Engineer: Which surface of the target does this binder cover? The target is bacterial glutaredoxin arsenate reductase: MTDTPLHVLVLCTGNSARSVLAECLINDLGGGRWRAFSAGSHPTGRVNPLTLEILAEKGHATTGLRSKSWDEFATPEAPRMDLVITVCDNAAGEVCPLWPGAPRKLHLGFPDPAAAEGSPAERLAMFRTVYAMIEDKMRRLITLGLDRAGEV

The starting design is a 91-residue minibinder: GEERRREKIEEAAREFVEYVKSAEQAYLGNVVQNAVFFAKYLKQENGGKPLTEEDIEKLKRFIRKSYENHIEEFKDIVKYKAEELLKRLLQ

The two are predicted to dock like this:
Amino acid sequence: MTDTPLHVLVLCTGNSARSVLAECLINDLGGGRWRAFSAGSHPTGRVNPLTLEILAEKGHATTGLRSKSWDEFATPEAPRMDLVITVCDNAAGEVCPLWPGAPRKLHLGFPDPAAAEGSPAERLAMFRTVYAMIEDKMRRLITLGLDRAGEV
Amino acid sequence: GEERRREKIEEAAREFVEYVKSAEQAYLGNVVQNAVFFAKYLKQENGGKPLTEEDIEKLKRFIRKSYENHIEEFKDIVKYKAEELLKRLLQ
């Protein structure tokens, strides 16, 4: 007797920072009503250590987080997505797969936290800043719901 | 056979090259987008006036750093794809 959660796929080219942050935020904020995944068009294969560090600092579980190809979500066996969010590649002309179920699409661009210069502490502070920006948008998405996702 | 095995290796090599080309374009697109966002930021900070020589030097350093970070991630991407292809060839 459990409602099926809304499925969200968050995309970023490398699937190492912004999309992973958003995945964790949606899963933790969504209260069981949202289920998020993340993927990349050209995954690095490795989640950025500072991504993991900020997630741990903010109390998210990090076990099982992977940088992985968006092809994993374009197979018949993949979960059907209700929403696909792109978070990093505004100018990327990547032709994405046809997603099963024809999900709604949303673009929410965020600064690249890995571009920050500075000491280890300054680079981590940039990740913390970008995390807060993503958190704000993800809370708004969850509050508005799928039908109003375009107002995020 | 030997001919079919040779064909599979050649196909994997072509797939690898095309993947690397597409990855480079995507990541260079990110460098360009980061530069555009930073230039807009500098212009807003300068009250909408033309960028100064100091602003241009800041932009040059930002672009170099963004490209350097891109190169490091690109190495990971190439390794990840090569390992995927190798696994398929060894099956």

Analyst: Mostly loops, including the target's Thr13, His42 to Gly45, and Ala114 to Glu117, with two binder helices lying across them. All structures and binding effects here are predicted, not measured. Each variant is compared with the template, meaning the best design so far.

Engineer: Is N34L predicted to be harmful or helpful?

Analyst: Harmful, apparently. Asn34, on the binder's first helix, only grazes the target's Asp112 and Ala115. The leucine variant cannot be placed reliably, so its contacts are unknown, but a hydrophobic group may sit poorly beside the charged aspartate. Asn34 stays.

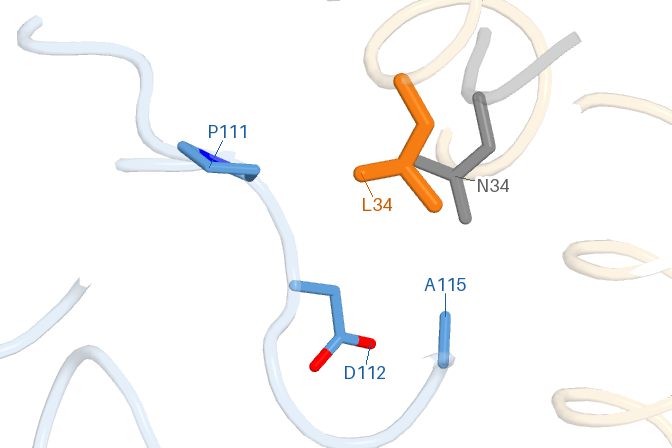
N34L, with the old side chain in gray, the new one in orange, and target residues Pro111, Asp112 and Ala115 in blue. Here and below, any dashes link polar atoms that lie close in one sampled model; only those that persist from model to model count as bonds in the text.

Engineer: What happens to binding in the N30R variant?

Analyst: It is predicted to go down. Asn30, on the first helix, hydrogen-bonds to the target's Thr13, and with arginine no dependable binding arrangement emerges. A long, charged side chain probably cannot fit where the short amide does, so the template keeps asparagine.

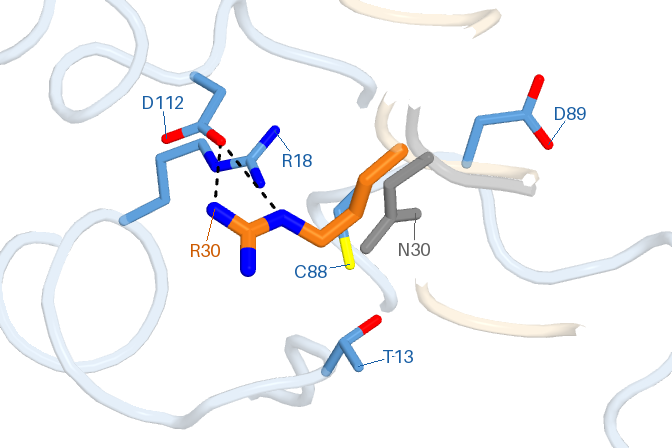
N30R beside target residues Thr13, Arg18, Asp89 and Asp112.

Engineer: Does Y19H undermine what the template already does well?

Analyst: Yes, it undermines predicted binding. Tyr19, on the first helix, rests against the target's His42, while the histidine variant's placement is uncertain. The smaller, more polar ring may offer too little packing surface. The edit is dropped.

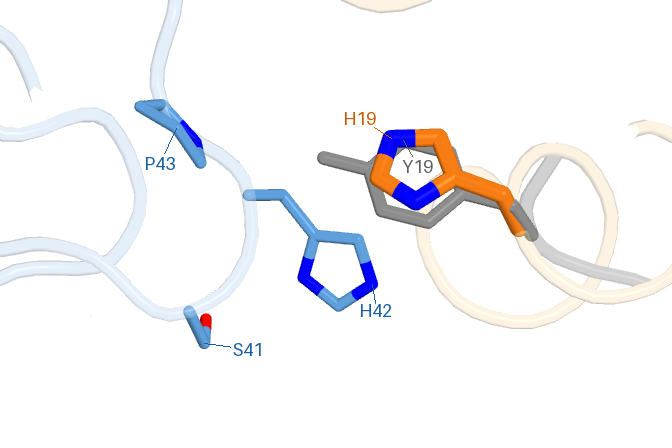
Y19H laid onto the template's pose, with target residues Ser41, His42 and Pro43.

Engineer: Does the Y80K variant lose affinity for the target?

Analyst: Yes, modelled affinity falls. Tyr80, on the binder's second helix, lies across the target's Pro43, Thr44 and Gly45. The lysine variant has no trustworthy placement, plausibly because a flexible, charged chain cannot cover this loop as a flat ring does. Tyr80 remains.

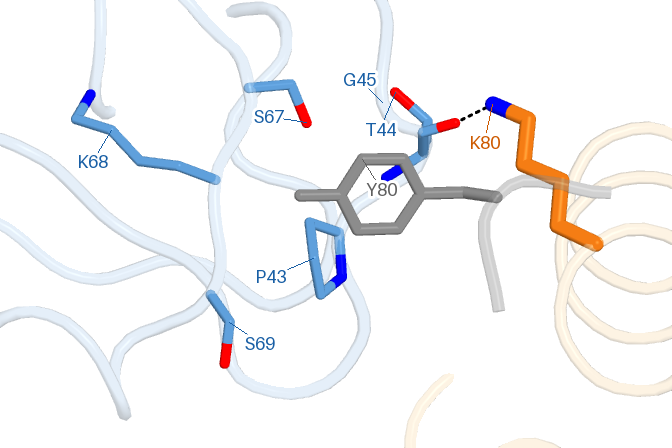
Y80K near target residues Pro43, Thr44, Gly45 and Ser67.

Engineer: Does F62Y favor binding or disfavor it?

Analyst: It favors it, by prediction. Phe62, on the second helix, sits against the target's Ala115. Tyrosine keeps that contact and adds a hydrogen bond to the backbone of the target's Asp112, so the hydroxyl seems to supply a polar anchor without sacrificing packing. This variant becomes the template.

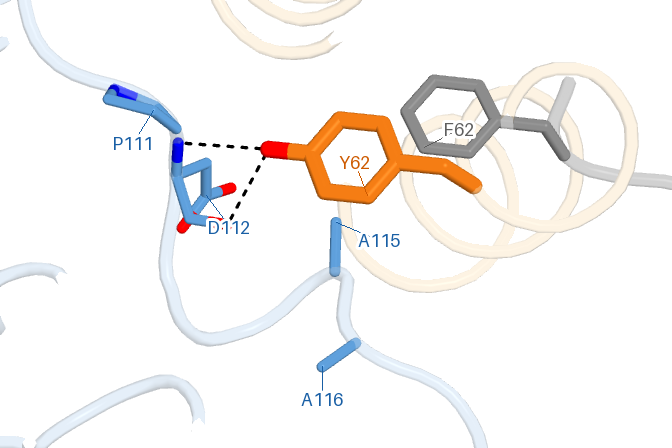
F62Y with target residues Pro111, Asp112, Ala115 and Ala116.

Engineer: Compared with that template, has binding improved with Q33N?

Analyst: No, computed binding is on a par. Gln33, on the first helix, leans on the target's Asp89, whereas the shorter asparagine hydrogen-bonds to that residue's backbone. It looks like an even trade, and glutamine is retained.

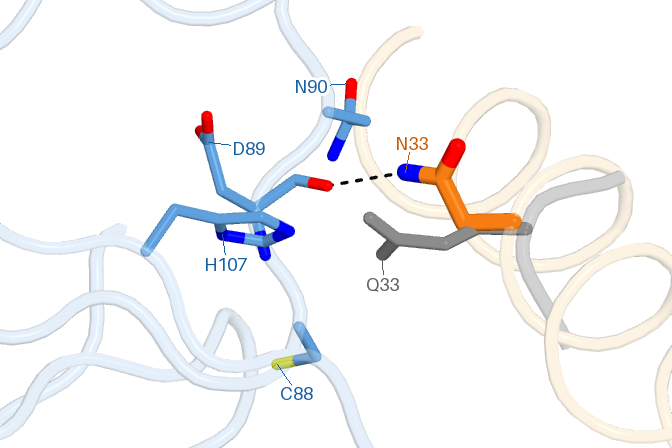
Q33N beside target residues Cys88, Asp89 and Asn90.

Engineer: Is Y19T harmful or helpful?

Analyst: Very harmful, the predictions suggest. Tyr19 packs against the target's His42 in the template, but the threonine variant cannot be positioned with confidence. Together with the histidine result, this suggests that the site needs a large ring. Threonine's branched side chain also tends to suit helices poorly. Tyrosine stays.

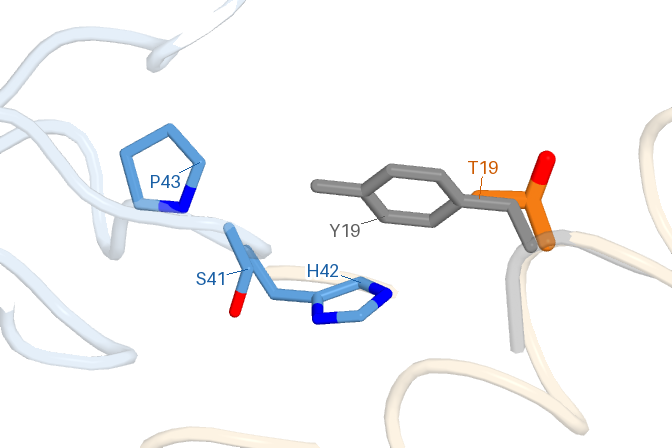
Y19T with target residues Ser41, His42 and Pro43.

Engineer: What happens to binding with F37N?

Analyst: It is expected to go up. Phe37, on the first helix, lies against the target's Gly109, Phe110 and Pro111. Asparagine preserves those contacts and hydrogen-bonds to the Phe110 backbone, so an amide may suit this exposed stretch of main chain better than a ring. The binder's Phe38 and Tyr41 also gain packing against the target's Pro111 and Met133, respectively. The edit is carried forward.

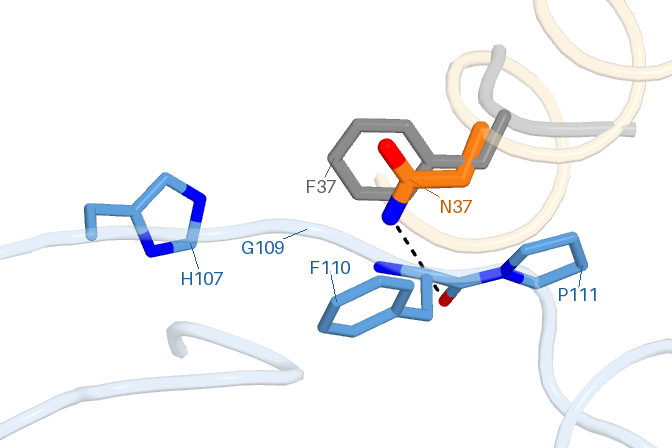
F37N alongside target residues Gly109, Phe110 and Pro111.

Engineer: Does Q25N undermine the new template?

Analyst: No, it keeps pace in predicted binding. Gln25, on the first helix, just brushes the target's Ala92, and asparagine makes no lasting contact, which suggests a peripheral position. The binder's Phe38 loses its packing against the target's Pro111 at no evident cost. The template is unchanged.

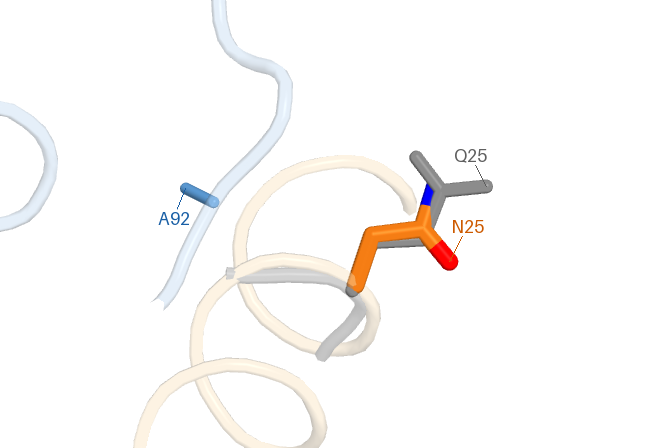
Q25N near target residue Ala92.

Engineer: Does the H70Q variant lose affinity?

Analyst: No, it gains predicted affinity and becomes the template. His70, on the second helix, has no consistent contact with the target, and glutamine only skims the target's Asp112. Meanwhile, the binder's Tyr27 loses its hydrogen bond to the target's Gly14 backbone, and its Phe38 and Asp76 stop packing against the target's Pro111 and Thr44. The contacts do not explain this gain.

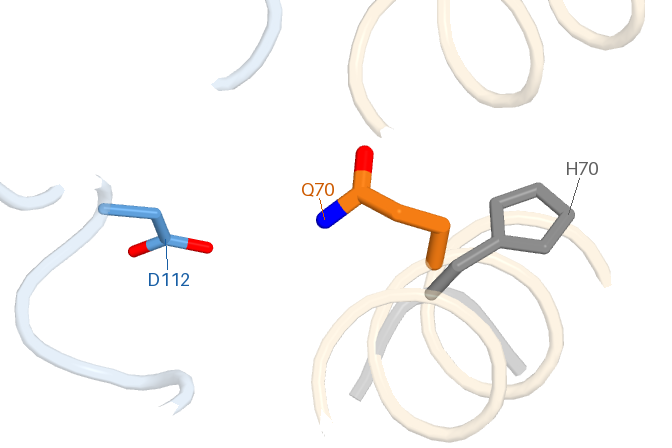
H70Q with target residue Asp112.

Engineer: Does the reversal N37F favor binding or disfavor it?

Analyst: It strongly disfavors it in the predictions. Phenylalanine still meets the target's Gly109 and Phe110, but gives up the backbone hydrogen bond and the Pro111 contact. Elsewhere, the binder's Asn34 gains a hydrogen bond to the target's Asp112, and its Arg61 replaces its Lys65 against the target's Glu117, adding a salt bridge. These gains apparently cannot compensate, which supports the value of the amide. Asn37 stays.

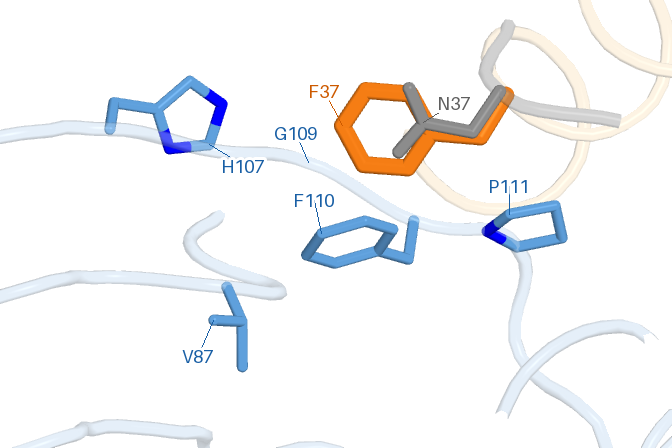
N37F beside target residues Gly109, Phe110 and Pro111.

Engineer: Against the template, has R61Y improved binding?

Analyst: No, modelled binding has declined. Arg61, on the second helix, scarcely reaches the target's Glu117, while tyrosine packs against it. The binder's Asn69 also gains packing with the target's Ala114, as do its Glu73 and Ile77 with the target's Thr44. Losing a positive charge near the glutamate may outweigh all that, so arginine is kept.

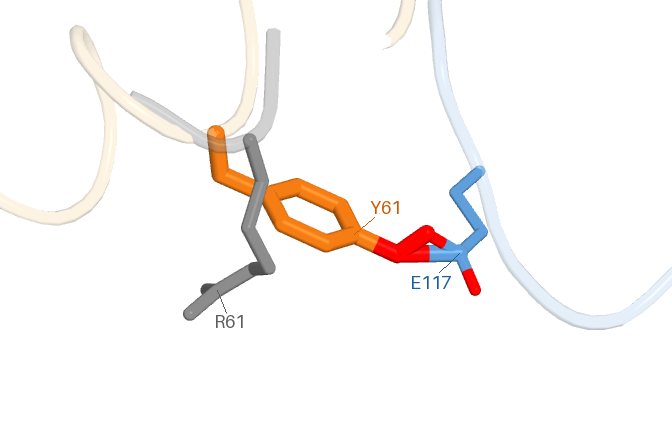
R61Y near target residue Glu117.

Engineer: Is Y27V harmful or helpful?

Analyst: Helpful, according to the prediction. Tyr27, on the first helix, presses against the target's Thr13 and His42 and hydrogen-bonds to the His42 backbone. Valine makes no persistent target contact. However, the binder's Arg64 gains a salt bridge with the target's Glu117, and its Asn69 and Glu73 settle against the target's Ala114 and Thr44. Removing the bulky ring may let the second helix seat better. This is the new template.

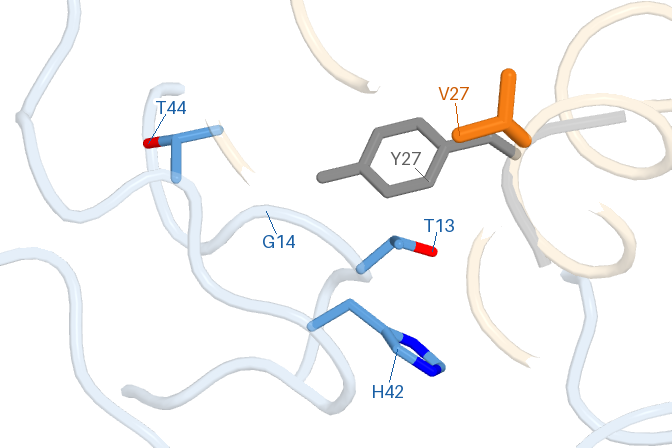
Y27V with target residues Thr13, Gly14, His42 and Thr44.

Engineer: What happens to binding in the E73V variant?

Analyst: It is expected to stay put. Glu73, on the second helix, hydrogen-bonds to the target's Ser16 and rests on its Thr44, whereas valine only grazes Thr44. The binder's Asn69 switches its hydrogen bond from the target's Ala114 backbone to Asp112, perhaps offsetting the loss. The template keeps glutamate.

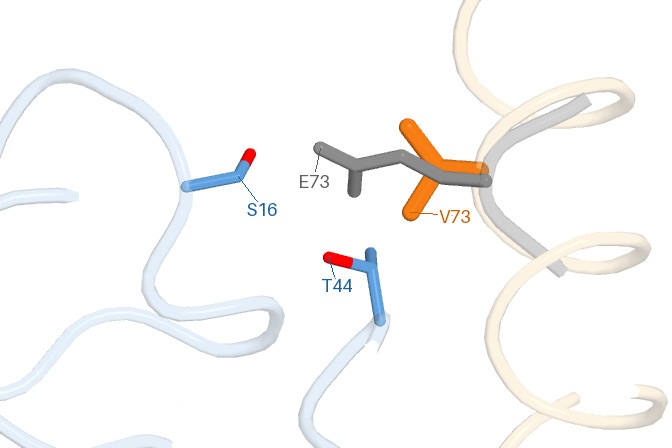
E73V beside target residues Ser16 and Thr44.

Engineer: Does S22Q undermine the template's hold on the target?

Analyst: No, it keeps pace by prediction. Ser22, on the first helix, hydrogen-bonds to the target's His42, which glutamine hardly contacts. The backbone of the binder's Ala23 loses its bond to His42 too, so these bonds may contribute little. Serine is retained.

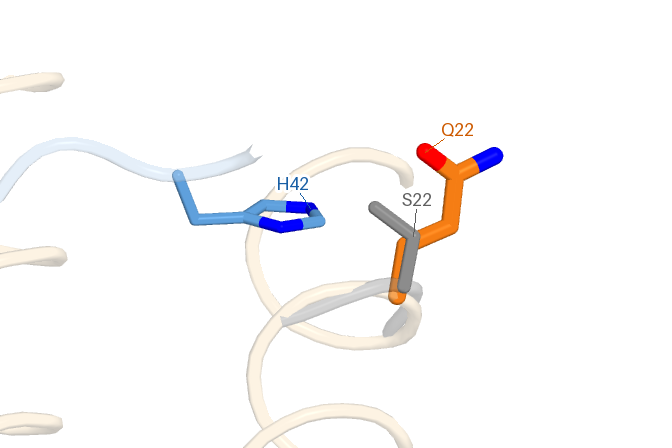
S22Q with target residue His42.

Engineer: Which design comes out best overall?

Analyst: The one carrying Y27V, F37N, F62Y and H70Q. It is predicted to bind far better than the start, with a confidently modelled interface. Its sequence is: GEERRREKIEEAAREFVEYVKSAEQAVLGNVVQNAVNFAKYLKQENGGKPLTEEDIEKLKRYIRKSYENQIEEFKDIVKYKAEELLKRLLQ

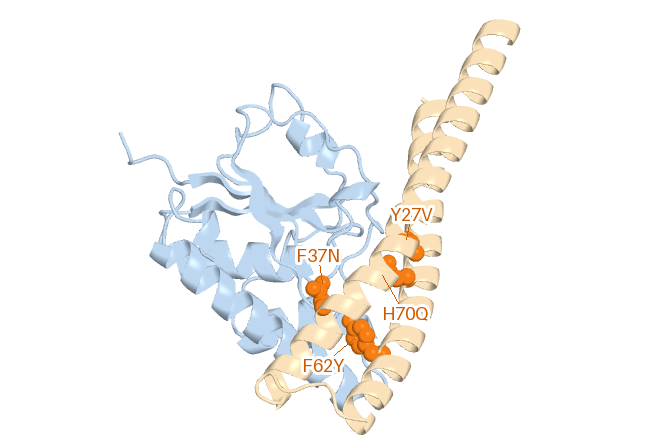
The final complex, with the target in pale blue, the binder in pale orange, and side chains that differ from the start as orange spheres.

Engineer: What does this target want from a binder?

Analyst: The predictions favor large aromatic side chains at binder positions 19 and 80, covering the target's loop from His42 to Gly45. They also favor well-placed polar groups: the binder's Asn30 at the target's Thr13, Asn34 between the target's Arg18 and Asp112, and Asn37 and Tyr62 bonding to the target's backbone at Phe110 and Asp112. On the binder, valine is preferred to tyrosine at 27, arginine to tyrosine at 61, and glutamine to histidine at 70, while positions 22, 25, 33 and 73 tolerate the edits tried.

The predictions argue against replacing the rings at 19 and 80 with smaller or charged groups, putting hydrophobic or bulky residues in place of the asparagines at 30, 34 and 37, and trading the positive charge at 61 for extra packing against the target's Glu117.